Nanobody mutations against a DUF3846 domain-containing protein

A surface that mixes carboxylates with exposed hydrophobic side chains poses an awkward problem: a binder has to cover the greasy parts without stripping water from the acids and leaving them unpaired. The site on this DUF3846 domain-containing protein from Eubacteriales was such a surface. All structures and binding changes described here were computed, and none was measured at the bench.

Target sequence: MKVLIVEPGKYPREADIEHTLEAEQAVVGGTIEAVYPWRDSACIVCNDNGIAENLPLNRMLSDYDIIHGTFFVCGLISNDFTDLTPQQMKHYEEMYHDPQLFFLLGKTLCVEHTTPEEYARVMTPPPNTKESYER

Starting nanobody: EVQLVESGGGLVKPGGSLRLSCAASGFILAFSGMAWFRQAPGKEREFVSKIRANGITNYADSVKGRFTISRDNAKNSLYLQMNSLRAEDTAVYYCARASRGSDESNSIWGQGTLVTVSS

Folding the sequences together gives this model.
């Protein structure tokens, strides 16, 4: 099943995963939830317990919702998941291309588009690596 | 194509029971948030009950203890068991897929089923 996998702090990637509950759960790291933010024949499959598991903030879903942890985008057909078309793959890759940083200004949630390098630098502060020279 | 078809409405006396059904197609109900809403004549549509993908349920205060939301994932169907019905429960009942996303206009609704509670 051709999907778009979206990880916190990374560019999206195309993947071909088995169309089994086990494989789908392995991608999101737990039990799955499907969300339908678009009128398109596609959906987001994410961890249904991402907030309670303290999974990292990934991408903004709407003005008031954020997906936690790794998710994937797949197509919809009848009552099942299916391949993304090439057009859908390109569309959702462009939509989620940039990793996102989230922060509060007062009570207002703000989002900044970034790169994987900058995300890693901000989200994982460097250790005190000057220990060998500055003890 | 996503479709929701409600059924099971009808005329019932106060204190009676009805079971509403909602047949879903075009998506996997088992992994989706689902809800029931109702609209009485001359009133705004109001929340009745919801069930999350993980099975957690919520109810409006006016129906707690009387109504039970459930689903049958094998049939891709949602249900509302309505007990101890009252005249104020008279409304058109709507099944809905609760859209979690960037645009609430993406919520999908059925055509509704009429419930009339009258002696």
């Amino acid at each position: 099943m051709k999907v778009l996998i979206v990880e916190p702090g990374k560019y999206p990637r195309e993947a071909d995963i088995e169309h089994t509950l086990e494989a789908e759960q392995a991608v999101v790291g737990g039990t799955i939830e499907a969300v339908y933010p678009w009128r398109d024949s596609a959906c987001i499959v994410c961890n249904d317990n991402g907030i309670a598991e303290n999974l990292p903030l990934n991408r903004m879903l709407s003005d008031y919702d954020i997906i936690h942890g790794t998710f994937f985008v797949c197509g919809l057909i009848s009552n099942d998941f299916t391949d993304l078309t090439p057009q859908q793959m390109k569309h959702y890759e462009e939509m989620y291309h940039d990793p996102q940083l989230f922060f509060l200004l007062g009570k207002t949630l703000c989002v900044e588009h970034t790169t994987p390098e900058e995300y890693a630098r901000v989200m994982t502060p460097p250790p005190n690596t000057k220990e060998s020279y500055e003890r | 194509e996503v479709q929701l078809v409600e059924s099971g409405g009808g005329l019932v006396k106060p204190g009676g029971s009805l079971r509403l059904s909602c047949a879903a197609s075009g998506f996997i109900l088992a992994f989706s948030g689902m809800a029931w809403f109702r609209q009485a004549p001359g009133k705004e549509r109001e929340f009745v009950s919801k069930i999350r993908a993980n099975g957690i349920t919520n109810y409006a205060d006016s129906v707690k203890g009387r109504f039970t939301i459930s689903r049958d994932n094998a049939k891709n169907s949602l249900y509302l068991q309505m007990n101890s019905l009252r005249a104020e429960d008279t409304a058109v009942y709507y099944c809905a897929r609760a859209s979690r996303g960037s645009d609430e206009s993406n919520s999908i609704w059925g055509q509704g089923t009429l419930v009339t509670v009258s002696s």

Residues are numbered sequentially along each chain, not by an antibody scheme. Each variant was built on the best design so far, called the parent sequence.

The first variant was G26->S + I28->D + R100->F + S102->T. In CDR1, the G26 backbone hydrogen-bonded to target S78 and N79, and I28 lay against target N79, D80 and F81. In CDR3, R100 formed salt bridges with target E33 and D65, while S102 grazed target P37 and S62. Predicted affinity was lower. No reliable pose emerged, so the cause was unclear, though an aspartate beside target D80 may have been repelled.

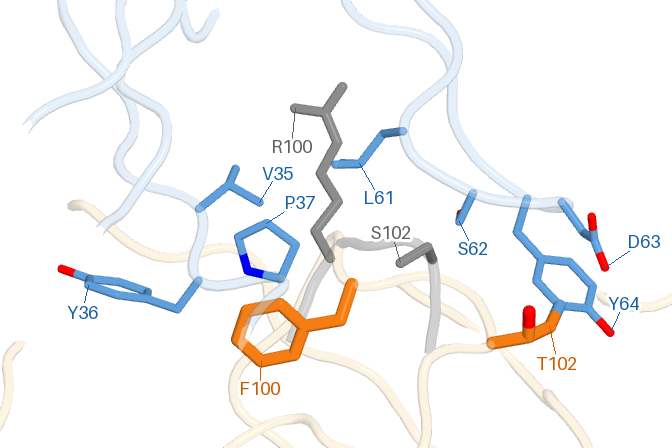
R100->F and S102->T near target V35, P37, L61 and S62, with old side chains in gray, new ones in orange and target residues in blue. Throughout, dashed lines are the polar contacts of just the one model drawn; the text follows the consensus of the predictions, so the two can differ.

S99->T added a methyl group to a CDR3 residue that only brushed target Y36. It was expected to reduce affinity. The complex could not be modelled with confidence, and so faint an original contact offered no explanation.

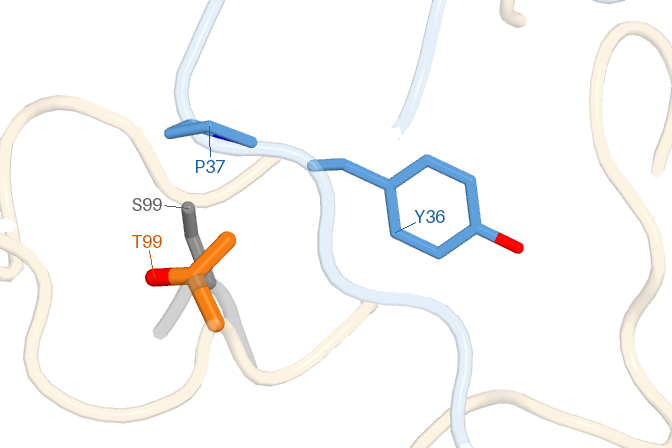
S99->T beside target Y36 and P37.

G26->H put a side chain on the glycine whose backbone bonded to target S78 and N79. The variant was inferior by the score. Its placement was uncertain, but this stretch of CDR1 may have needed glycine's small size or conformational freedom.

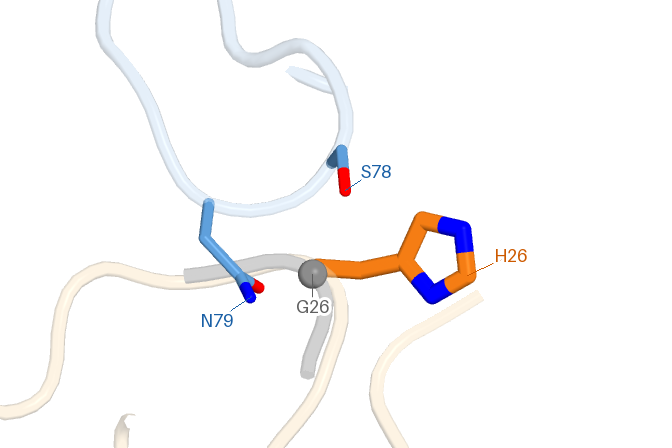
G26->H beside target S78 and N79.

S32->T altered a CDR1 serine that hydrogen-bonded to target Y36. The mutation was predicted to be advantageous and entered the parent sequence. Threonine kept the bond and also packed against the tyrosine, suggesting that its methyl group added useful contact without displacing the hydroxyl.

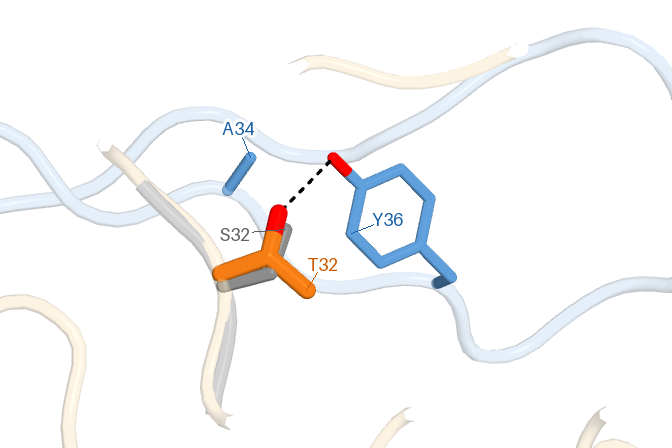
S32->T with target A34 and Y36.

F27->Y + R52->S + S99->Y involved all three loops. F27 rested on target Y36 and shared a backbone hydrogen bond with target S78, while R52 in CDR2 and S99 lightly touched target D48 and Y36, respectively. Predicted affinity was far lower. Without a dependable pose, the loss could not be assigned to any one mutation.

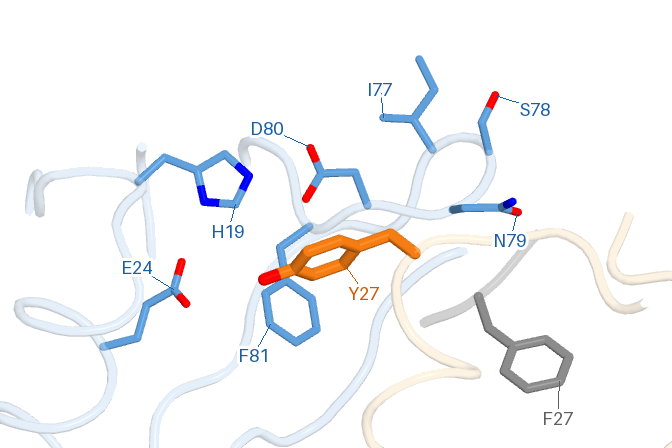
F27->Y, overlaid on the parent's pose, near target E24, S78, N79 and F81.

Next came G26->L + I28->Y + R97->L. G26 and I28 lay along the target segment from S78 to F81, and R97 in CDR3 leaned on target Y36. This combination was predicted to be severely damaging. The binding geometry was unresolved; two larger side chains may have crowded CDR1, although losing the arginine could also have mattered.

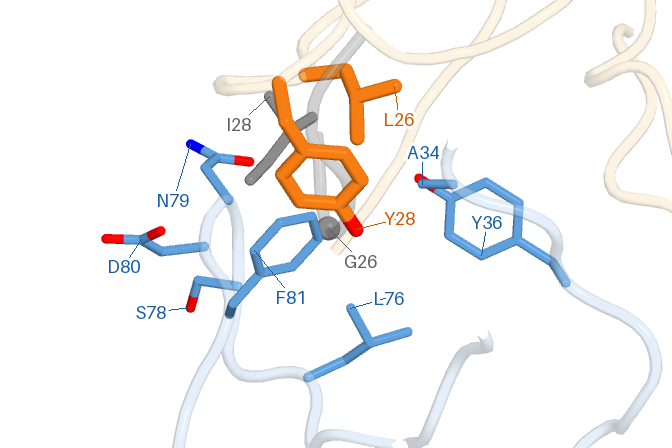
I28->Y and G26->L near target Y36, S78, N79, D80 and F81.

R100->Y replaced the arginine that paired with target E33 and D65 and lay across target V35 and L61. The result was inferior by the score. No trustworthy pose was obtained, but in this background tyrosine apparently failed to make up for the lost salt bridges.

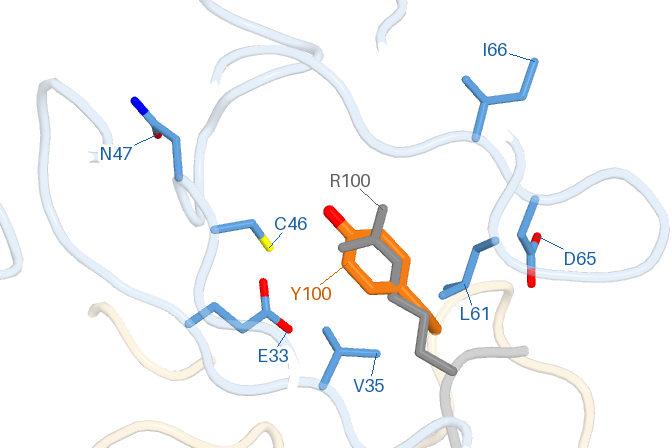
R100->Y among target E33, V35, L61 and D65.

S105->R changed a CDR3 residue whose backbone hydrogen-bonded to target R39. It was predicted to be tolerated, with essentially no change, and the parent sequence kept its serine. The arginine found no stable partner, which suggested that the original bond contributed little.

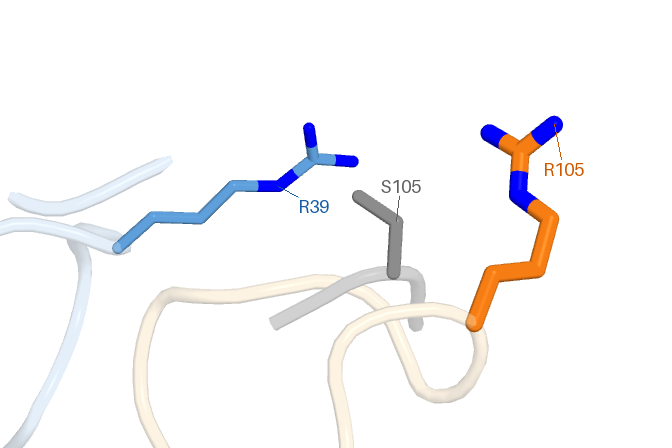
S105->R near target R39.

I28->P placed a proline where isoleucine contacted target N79, D80 and F81. It was expected to enhance affinity greatly and was carried forward with T32. Proline touched the same residues, so the contacts did not explain the gain. Its ring restricts the backbone and may have held CDR1 in a shape suited to the target.

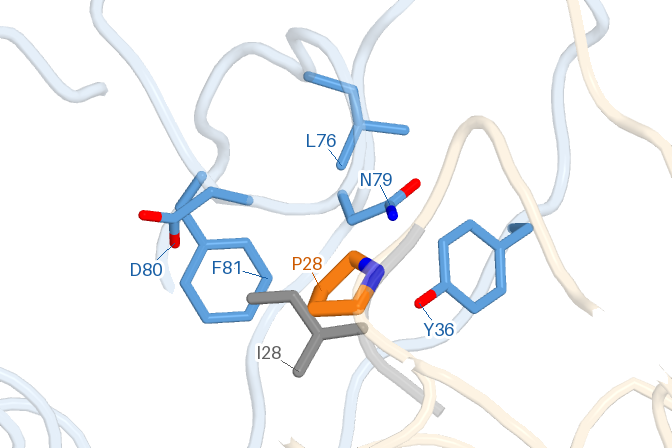
I28->P against target N79, D80 and F81.

P28->Y then exchanged that proline, seated against target N79, D80 and F81, for a large aromatic residue. Predicted affinity was much lower. The nanobody could no longer be placed reliably, consistent with too much bulk, a loss of backbone restraint, or both.

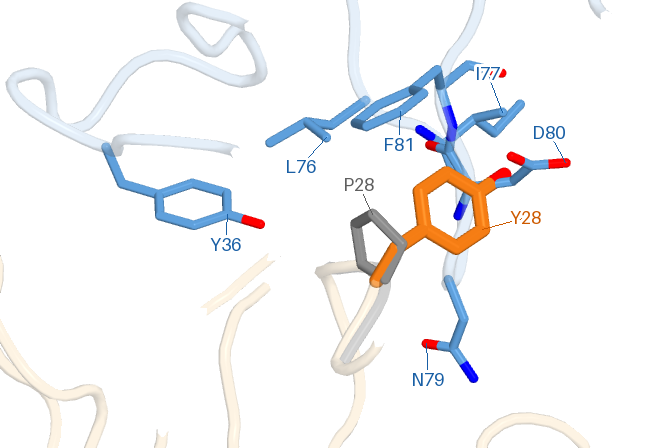
P28->Y, overlaid on the parent's pose, near target L76, N79, D80 and F81.

R100->Y was tried again with P28 present. Here the arginine paired with target E33 and D65 and hydrogen-bonded to the backbone of target I66. The mutation was predicted to be damaging. Tyrosine settled against target V35 and L61, a limited hydrophobic contact that probably did not repay the polar interactions surrendered.

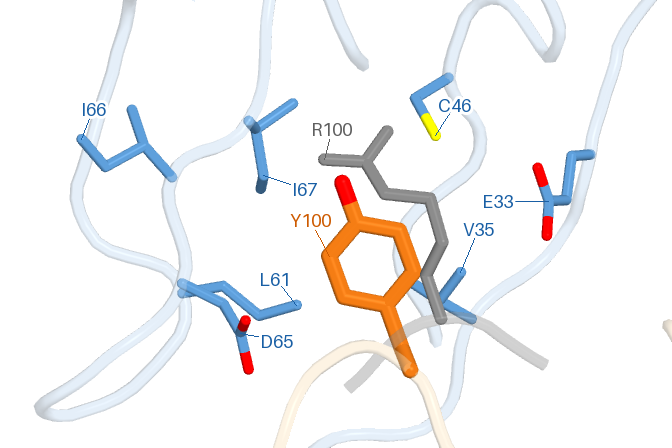
R100->Y with target E33, V35, L61, D65 and I66.

In N54->S + S99->G + R100->Y + S102->G, only the salt-bridging R100 had been closely engaged. N54 in CDR2 skimmed target D48, S99 skimmed target A34 to Y36, and S102 had no consistent contact. The variant was superior by the score, and all four mutations joined the parent sequence.

Y100 now lay against target V35, C46, I51, L61, D65 and I67, and hydrogen-bonded to the backbone and side chain of target H68. Binder S54 hydrogen-bonded to target D48, binder R52 gained a salt bridge to the same acid, and the backbone of binder G101 bonded to target E33. The new glycines plausibly let CDR3 bend enough to seat the tyrosine, but their contribution could not be separated from that of S54.

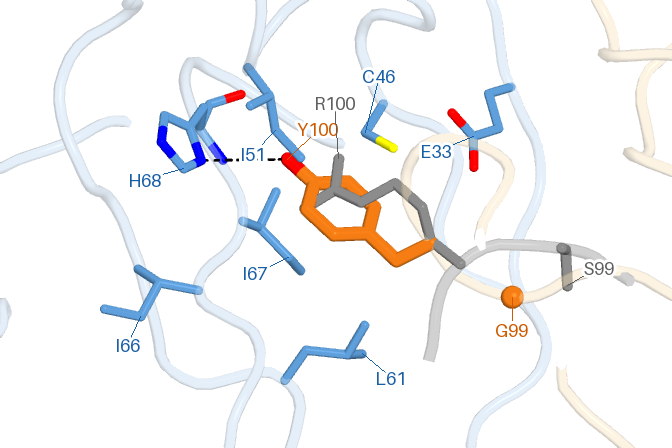
R100->Y and S99->G with target E33, C46, I51, L61, I67 and H68.

R52->N shortened and neutralized the CDR2 arginine, which by then bridged target E33 and D48 and also bonded to the D48 backbone. It was expected to reduce affinity sharply. Asparagine scarcely reached D48, and binder P28 lost its contact with target D80. Both the charge and the length of arginine seemed to matter.

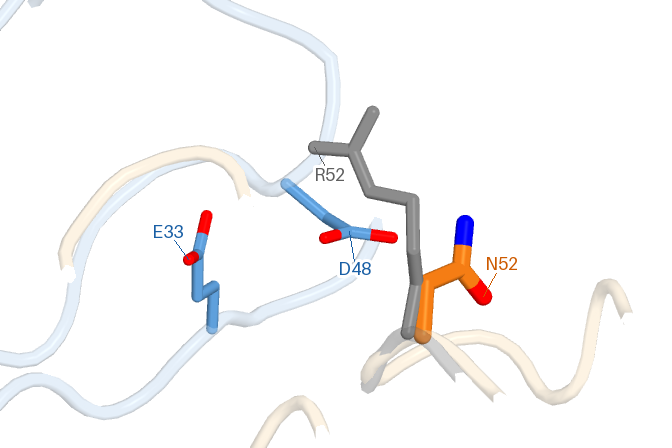
R52->N with target E33 and D48.

T32->V + S54->N + D103->S changed the hydrogen-bond partners of target Y36 and D48, along with a CDR3 aspartate lying close to the like charge of target D65. The variant was far inferior by the score. V32 still touched Y36 but lost the hydrogen bond, although the backbone of binder P28 gained one there. N54 bonded to D48 without the backbone bond that serine had made, and S103 hardly met D65. The lost bonds may have outweighed any relief of repulsion, but no mutation was isolated.

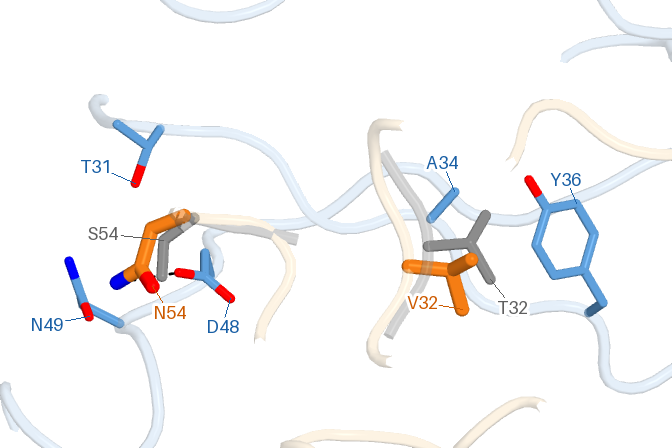
S54->N and T32->V with target A34, Y36, D48 and N49.

T57->I + D103->N + S105->R altered the same aspartate near target D65, plus T57 in CDR2 and S105, neither of which held a steady contact. Predicted affinity was higher, and all three mutations were kept. N103 hydrogen-bonded to target D65, while R105 formed a salt bridge with it and lay against target Y64; I57 stayed out of the interface. Since R105 alone had made no difference earlier, it may have needed the altered CDR3 or the removal of the nearby negative charge.

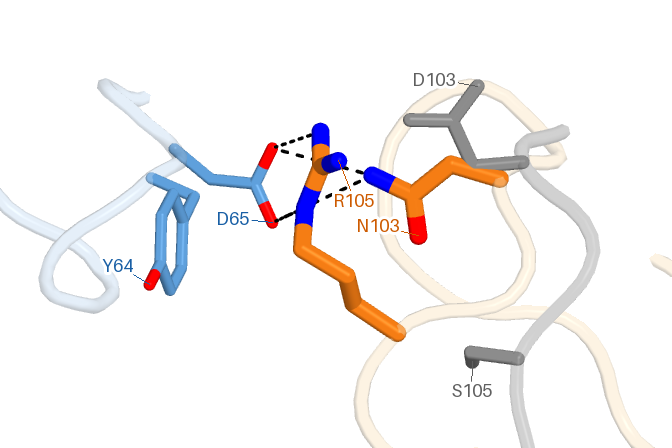
S105->R and D103->N with target Y64 and D65.

That variant was the best overall, with a predicted affinity far higher than that of the starting nanobody and a confidently modelled interface.

Final sequence: EVQLVESGGGLVKPGGSLRLSCAASGFPLAFTGMAWFRQAPGKEREFVSKIRASGIINYADSVKGRFTISRDNAKNSLYLQMNSLRAEDTAVYYCARAGYGGNERNSIWGQGTLVTVSS

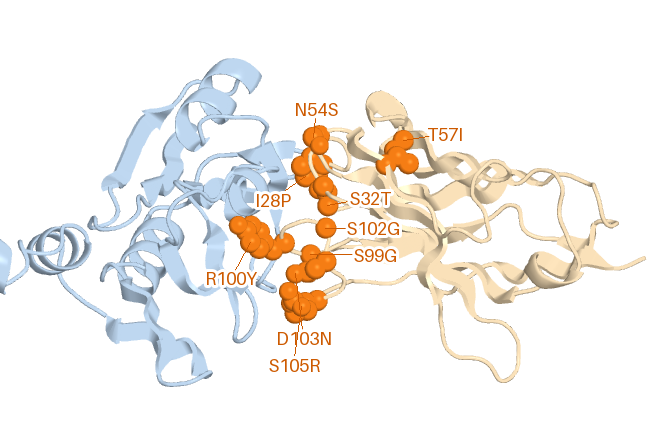
The whole final complex, with the target in pale blue, the binder in pale orange and side chains that differ from the start as orange spheres.

Taken together, the predictions favored a CDR1 with glycine at 26 and proline at 28 against the target's N79 to F81 segment, and threonine at 32 offering both a hydroxyl and packing to target Y36. Binder F27 and R97 also lay on Y36, and binder F31 covered target L21, I32 and F81, though none of these three was tested alone. For the hydrophobic patch around target V35, I51, L61 and I67, they favored tyrosine at binder position 100, but only in the company of S54, G99 and G102; otherwise arginine did better.

The target's acids were best served by positive charges and hydrogen-bond donors: binder R52 for E33 and D48, binder S54 for D48, and binder N103 and R105 for D65. The predictions argued against bulk at 26 or 28 and a short neutral residue at 52, and, less directly, against losing the hydroxyl at 32 or leaving a carboxylate beside target D65.